# Side-chain changes in a nanobody against Nocardia RsbW

The target is the serine/threonine-protein kinase RsbW from Nocardia, possibly a single domain of it.

Target sequence: MNEWAAGSPVRTSSVGVRVPADLSQLTMLRALAETVALIADFALDEVTDIRVALDEIATALIAAAVPGSELDCDFGYDDGAMTVRVAAVADVEDALDEDGFGWHVLRTITRTLEARTEAFDAARRGYPVTVEFCRARGGADDG

Starting nanobody, numbered sequentially rather than by an antibody scheme: EVQLVESGGGVVQPGGSLRLSCVASRITIGNNIMAWYRQTPGNQRDWLATITSSGSIQYADSVKGRFTVSRDNAKNTVYLQMNSLRPEDTALYYCRDFTYNYWGQGTLVTVSS

Here is the predicted structure of the unmutated complex.
């Protein structure tokens, strides 16, 4: 079975965007997350979960971002789930407070939620940070 | 204006029970991600429980087995049933609509002998 099954020829359909790491970009990022999830035919409550998770993560990463840096967001999906990856370059190594009050809610609404911080990157003058979450489709059943 | 109003707080002895309500006005919360938090003076708000639009629920370890979240969409209300209360549960309790980021003003629970 190759990755061309179903109507899309892409193994995982995806959309990526790179924007300044600035709060003014959140409206566009929220709209993009919702649009991709709707096009991928996720249920309305699943679309909401994806938007909320994206918004919380992007807000946290922007707050910790090296001034003048960018945020990379990738929205991918297949028959089972949507996967969202948000990457930034943070000022400090421990930029994300995974015990913060927003992260517990994110763990409730996502199937998986992972954060990774890399060692200091001299060229980027900060710590690369990636947060990835997966929201599974509910209610759909092959069998 | 959108409001979340918590009620049901009060004074109770250790081992007692209280049921908190969070009633929303000018916003429908039945499909929203709702959460309960509490706060003691000088500390950040602690997450207690979440109920999702699909009805999935998760609890903080400190309250699991003692607290229960439920939702009544006909009344536009989320509840927190608190059993086996301890002095450490004394706090101001807040509900939050996480979907649109609204907070209530809180209801005080005091557990004292």

All structures and effects on binding described here come from computation, not experiment.

## Round 1: p.Thr50Ser and p.Phe98Leu

Together, p.Thr50Ser and p.Phe98Leu are expected to reduce affinity relative to the starting design, which stays the template, the best design so far. The binder's Thr50, in CDR2, rests against target Val105 and Thr108, while Phe98, in CDR3, meets target Val52, Glu56, Gly102 and Val105. Both replacements remove nonpolar bulk from this largely hydrophobic patch. The variant cannot be placed reliably, and neither change can be blamed separately.

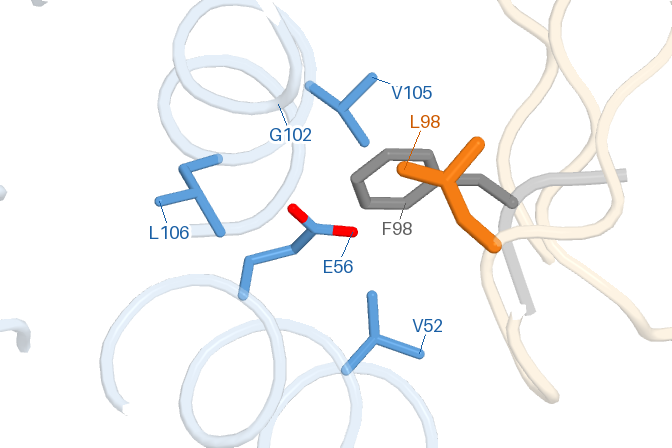
The p.Phe98Leu change near target Val52, Glu56 and Val105, with the old side chain gray, the new one orange and target residues blue. These views use one predicted model apiece and draw its polar contacts as dashes; the text counts only contacts that most of the models share.

## Round 2: p.Phe98Ile

With p.Phe98Ile alone, predicted binding is weaker. Isoleucine is still hydrophobic, but it is shorter and branches close to the backbone. Its placement is uncertain, though it probably cannot span target Val52, Gly102 and Val105 as the flat ring does. The template keeps Phe98.

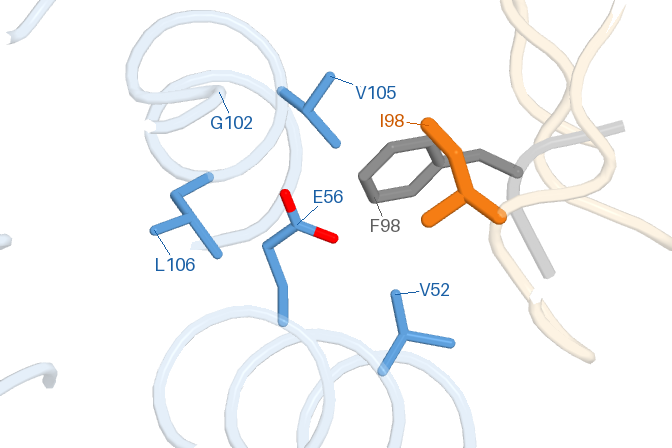
The p.Phe98Ile change beside target Val52, Glu56, Gly102 and Val105.

## Round 3: p.Ala35Tyr

The p.Ala35Tyr variant ranks worse and is dropped. The binder's Ala35, in CDR1, only grazes target Val105, and no dependable binding mode emerges with tyrosine. A light contact need not mean spare room: the large ring may crowd the target or neighbouring binder residues.

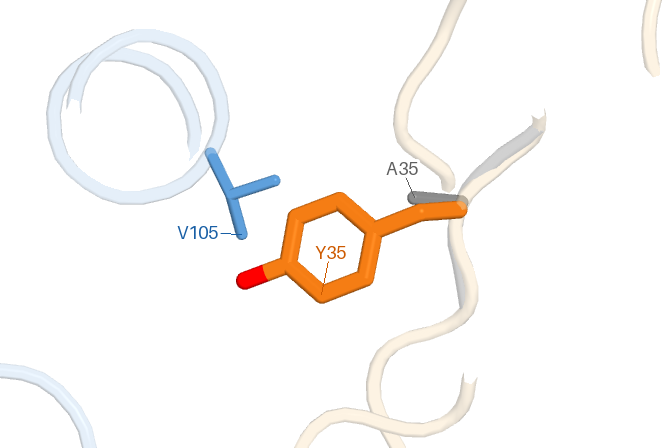
The p.Ala35Tyr change near target Val105, with the variant overlaid on the earlier design's pose.

## Round 4: p.Ser54Asp

Introducing p.Ser54Asp is expected to give a weaker binder, so the template stands. Ser54, in the binder's CDR2, lies at the edge of contact with target Asp45. The new arrangement is unresolved, but repulsion between neighbouring carboxylates is a plausible cost.

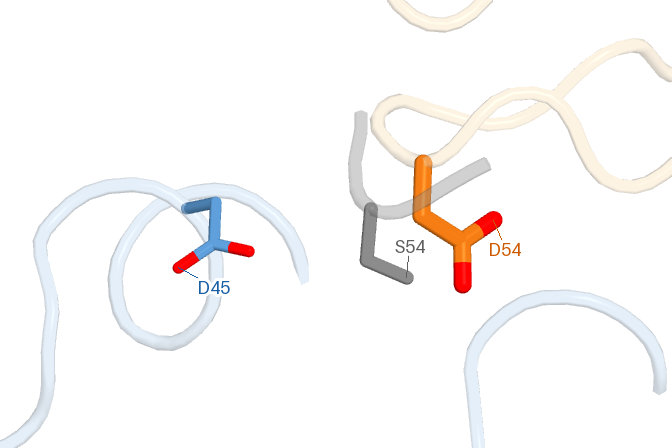
The p.Ser54Asp change next to target Asp45.

## Round 5: p.Ile33Arg and p.Ser54Lys

Predicted binding is weaker with p.Ile33Arg and p.Ser54Lys, and neither is kept. The binder's Ile33, in CDR1, sits against target Asp49, Val52 and Ile109, and Ser54 is near target Asp45. Positive charges might seem suited to these aspartates, yet the variant finds no convincing fit. Arginine may sacrifice the nonpolar contacts of isoleucine, although the pair does not isolate that effect.

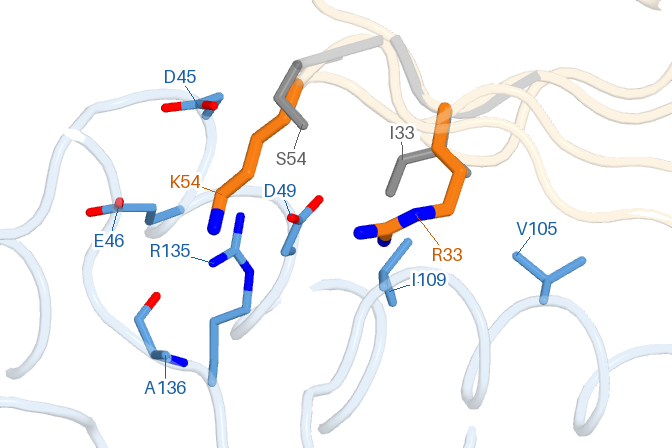
The p.Ile33Arg and p.Ser54Lys changes near target Asp45, Asp49, Ile109 and Arg135, overlaid on the earlier design's pose.

## Round 6: p.Ile33Tyr

On its own, p.Ile33Tyr ranks worse than the template and is discarded. Tyrosine offers nonpolar surface, but it is longer and flatter than isoleucine. With no trustworthy model of its contacts, a reasonable inference is that the space by target Asp49, Val52 and Ile109 suits a compact side chain.

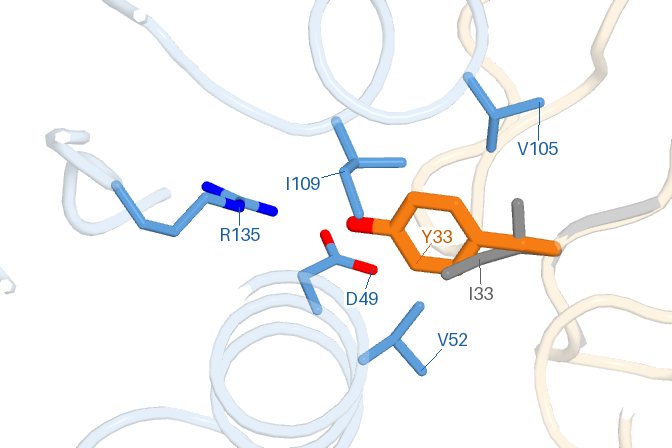
The p.Ile33Tyr change near target Asp49, Val52 and Ile109, overlaid on the earlier design's pose.

## Round 7: p.Ser54Ala

Predicted binding is about the same with p.Ser54Ala, and the template retains serine. Alanine removes the hydroxyl from a binder residue that only brushes target Asp45. The variant's position on the target is uncertain, but the result suggests that this hydroxyl contributes little in the current template.

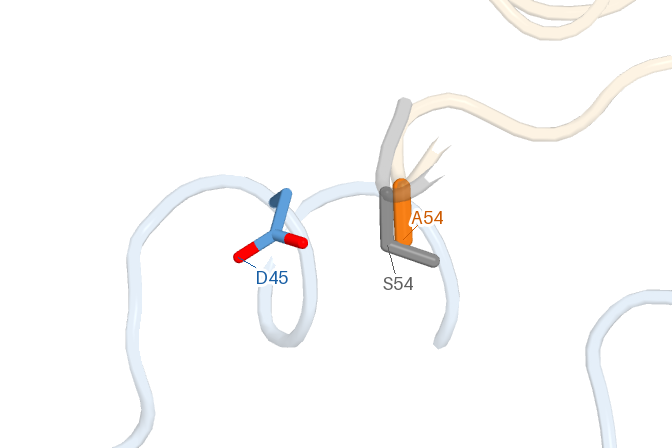
The p.Ser54Ala change beside target Asp45.

## Round 8: p.Ser54Glu and p.Thr99Tyr

Combining p.Ser54Glu with p.Thr99Tyr is expected to reduce affinity, so both are set aside. Glutamate again brings negative charge toward target Asp45. The binder's Thr99, in CDR3, leans on target Thr48 and forms a backbone-mediated hydrogen bond with target Arg51, an arrangement a bulky ring could disturb. Either change could be responsible, and the new contacts remain unknown.

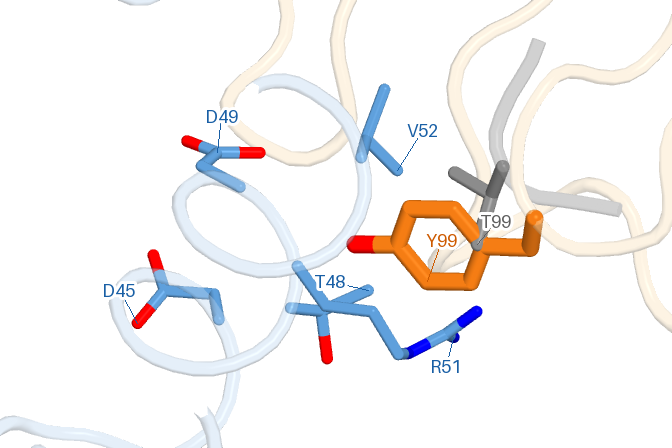
The p.Thr99Tyr change near target Thr48, Arg51 and Val52.

## Round 9: p.Ser53Lys and p.Phe98Ile

The variant carrying p.Ser53Lys and p.Phe98Ile ranks worse, leaving the template unchanged. The binder's Ser53, in CDR2, lightly touches target Asp45 and Asp49, which lysine could in principle pair with. No reliable structure supports such a pairing. Since p.Phe98Ile already ranks worse alone, all that follows is that lysine does not rescue it.

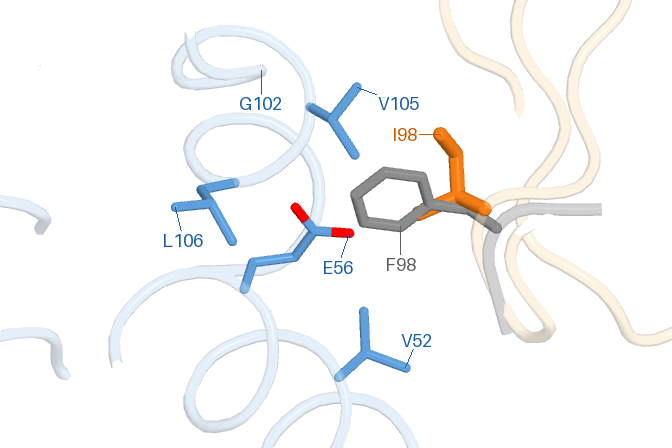
The p.Phe98Ile change near target Val52, Glu56, Gly102 and Val105.

## Round 10: p.Thr99Val

With p.Thr99Val, the design is expected to be a much stronger binder, and it becomes the template. Valine has nearly the shape of threonine, with a methyl replacing the hydroxyl. It only skims target Thr48, Arg51 and Val52, the hydrogen bond to Arg51 is gone, and binder Ile33 loses its contact with target Asp49.

These contacts do not explain the gain. Valine may spare the cost of stripping water from a hydroxyl, or favor a more suitable CDR3 conformation.

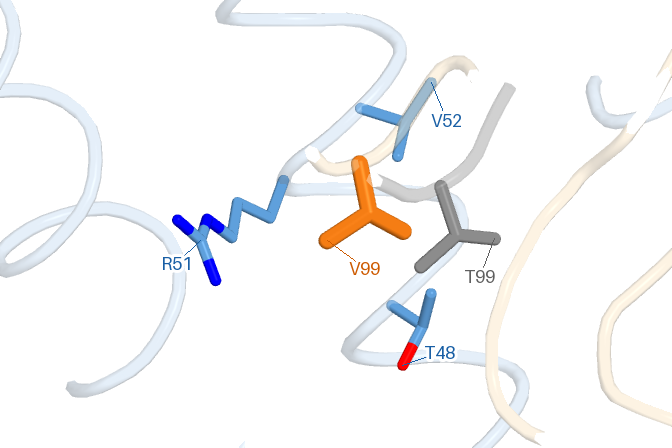
The p.Thr99Val change beside target Thr48, Arg51 and Val52.

## Round 11: p.Phe98Asn and p.Asn101Ser

Predicted binding is far weaker with p.Phe98Asn and p.Asn101Ser, so the Val99 template stays. Asparagine puts a small polar amide where the ring covers target Val52 and Val105. The binder's Asn101, also in CDR3, makes only a glancing contact with target Glu56. Losing the ring is the likelier cause, given round 2, but the changes are not separated and the complex is poorly defined.

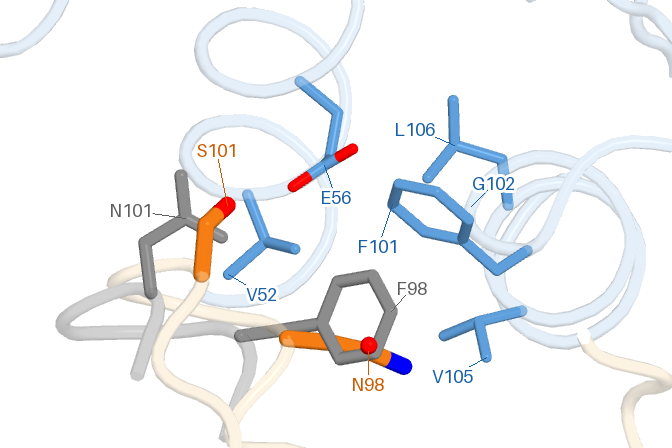
The p.Phe98Asn and p.Asn101Ser changes near target Val52, Glu56 and Val105, overlaid on the earlier design's pose.

## Round 12: p.Phe98Trp

The p.Phe98Trp change is expected to reduce affinity sharply and is not kept. Tryptophan preserves aromatic character but needs more room between target Val52, Glu56, Gly102 and Val105, and no credible placement results. With smaller and larger replacements both ranking worse, this site appears to select for phenylalanine's particular shape.

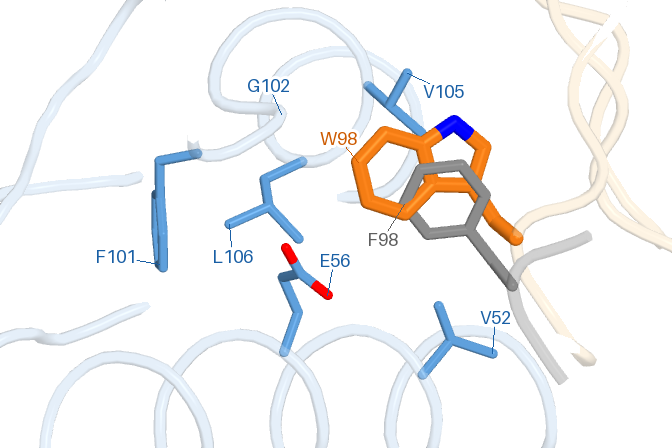
The p.Phe98Trp change among target Val52, Glu56, Gly102 and Val105.

## Round 13: p.Ser53Ala and p.Arg96Lys

Together, p.Ser53Ala and p.Arg96Lys are expected to enhance affinity, and both enter the template. Where binder Ser53 only grazes target Asp45 and Thr48, Ala53 nestles against them and gains a backbone-mediated hydrogen bond with target Asp49. Binder Asn31 also gains a hydrogen bond to target Thr48, and binder Thr52 comes to rest on target Thr108.

In CDR3, Arg96 forms a salt bridge with target Glu56 in the outgoing template, whereas Lys96 merely brushes target Phe101. Closer seating of CDR2 may outweigh the lost bridge, but neither change can take the credit alone.

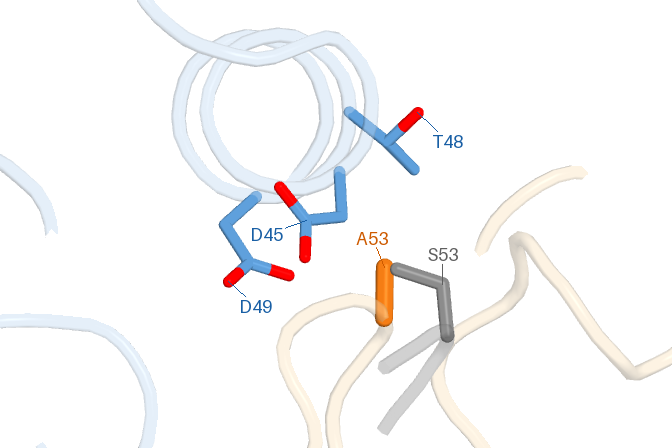
The p.Ser53Ala change beside target Asp45, Thr48 and Asp49.

## Round 14: p.Ser54Phe

The p.Ser54Phe variant ranks far worse, and serine stays. In this template, binder Ser54 lies against target Asp45 and hydrogen-bonds to target Asp49 and Arg135, a larger role than it has in round 7. Phenylalanine has no hydroxyl and brings a bulky nonpolar ring among charged groups. Both features probably count against it, though its position cannot be established.

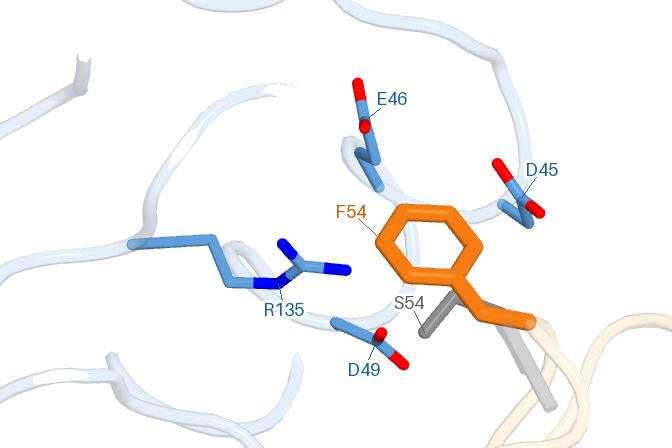
The p.Ser54Phe change near target Asp45, Asp49 and Arg135, overlaid on the earlier design's pose.

## Round 15: p.Gln58Gly

Predicted binding is much stronger with p.Gln58Gly, which is carried into the template. The binder's Gln58, in CDR2, presses against target Thr108, while glycine hardly reaches it. Elsewhere, binder Ile33 regains contact with target Asp49, and binder Ser54 adds a backbone-mediated hydrogen bond with the same aspartate.

Removing the side chain, or freeing the backbone, may let the loops settle more closely around Asp49. A residue can touch the target and still hinder the overall fit.

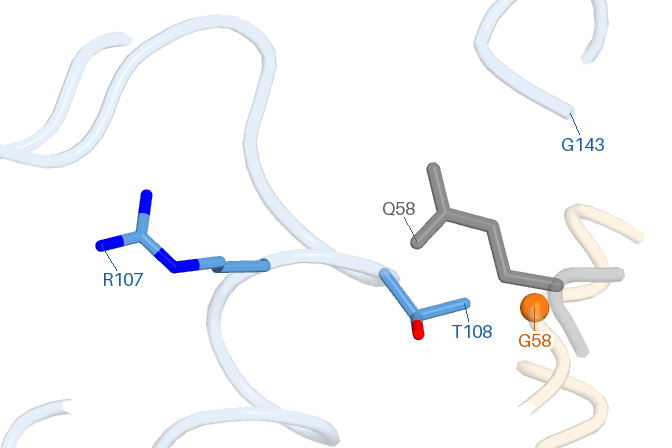
The p.Gln58Gly change near target Arg107 and Thr108.

## Round 16: p.Ile33Tyr

In this template, p.Ile33Tyr is expected to give a far weaker binder and is discarded. Binder Ile33 now fits against target Thr48, Asp49 and Val52, and the tyrosine variant again lacks a reliable binding mode. The same direction of effect in two backgrounds supports the inference that a large ring is poorly accommodated here.

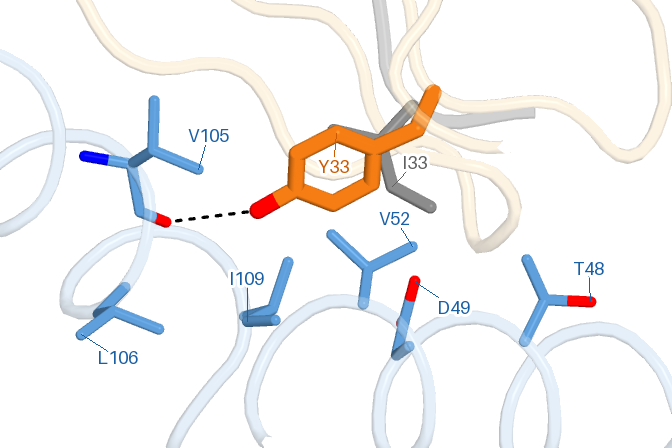
The p.Ile33Tyr change among target Thr48, Asp49 and Val52.

## Round 17: p.Ala53Gly and p.Lys96Arg

The combination of p.Ala53Gly and p.Lys96Arg ranks far worse, so the template holds. Binder Gly53 makes no lasting contact, giving up alanine's fit against target Asp45 and Thr48 and the hydrogen bond with Asp49. Binder Asn31 and Ile33 lose their packing against target Thr48, and binder Thr52 leaves target Thr108, although Ile33 gains contact with target Ile109.

Arg96 restores the salt bridge to target Glu56, which is evidently not enough. Alanine's methyl may help seat CDR2, glycine may loosen the loop, or arginine may shift the binder. The pair cannot distinguish these explanations.

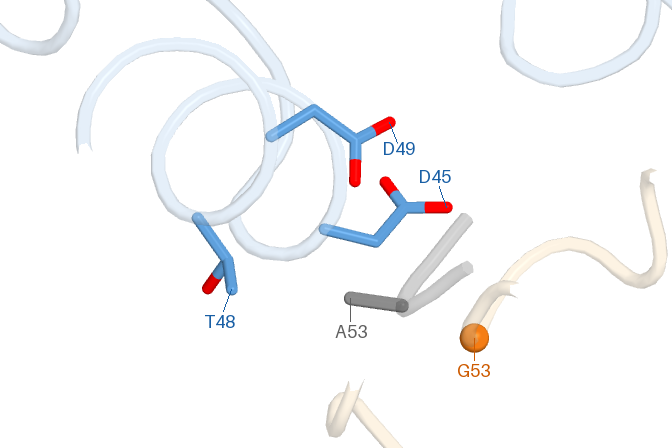
The p.Ala53Gly change near target Asp45, Thr48 and Asp49.

## The resulting design

The best design overall is the template from round 15, carrying p.Ser53Ala, p.Gln58Gly, p.Arg96Lys and p.Thr99Val. It is expected to be a much stronger binder than the starting nanobody, and its interface is modelled with confidence.

Final sequence: EVQLVESGGGVVQPGGSLRLSCVASRITIGNNIMAWYRQTPGNQRDWLATITASGSIGYADSVKGRFTVSRDNAKNTVYLQMNSLRPEDTALYYCKDFVYNYWGQGTLVTVSS

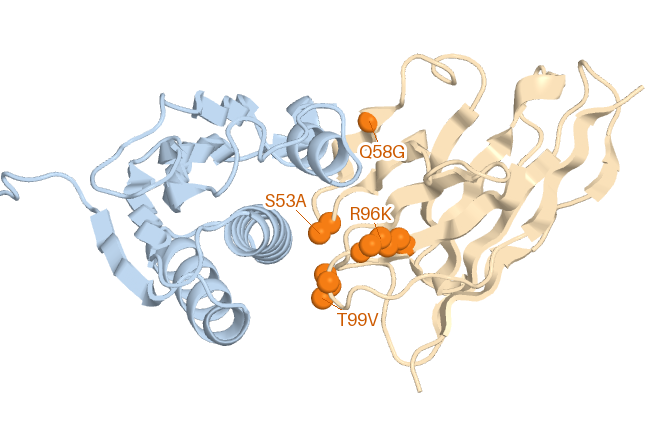
The whole final complex, with the target pale blue, the binder pale orange and side chains that differ from the start shown as orange spheres.

## What the predictions favor against RsbW

Along the target helix bearing Asp45, Thr48, Asp49 and Val52, the predictions favor compact, uncharged binder residues. Asn31 hydrogen-bonds to target Thr48, and Ile33 supplies a branched nonpolar surface. Ala53 sits close to the helix, while Ser54 provides hydrogen bonds to target Asp49 and Arg135.

Phenylalanine is preferred at binder position 98, against target Val52, Glu56 and Val105. Nearby, binder framework residues Tyr37 and Trp103 contact target Phe101, with Tyr37 also hydrogen-bonding to its backbone. Binder Trp47 meets target His104, and binder Thr50 and Thr52 cover target Thr108, with Thr52 reaching Ile109. These framework residues and threonines carry modelled contacts, but none is varied alone.

The largest predicted gains come from binder Val99 and Gly58, although neither makes much contact itself. Lys96 is favored only as part of a pair with Ala53, and the salt bridge to target Glu56 appears dispensable.

The predictions argue against large rings at binder positions 33, 35 and 54, negative charge at 54, and the replacements tried for Phe98. Variants adding positive charge near the target's aspartates also rank worse, though each includes a second change. Overall, close shape matching appears to serve this surface better than added bulk or charge.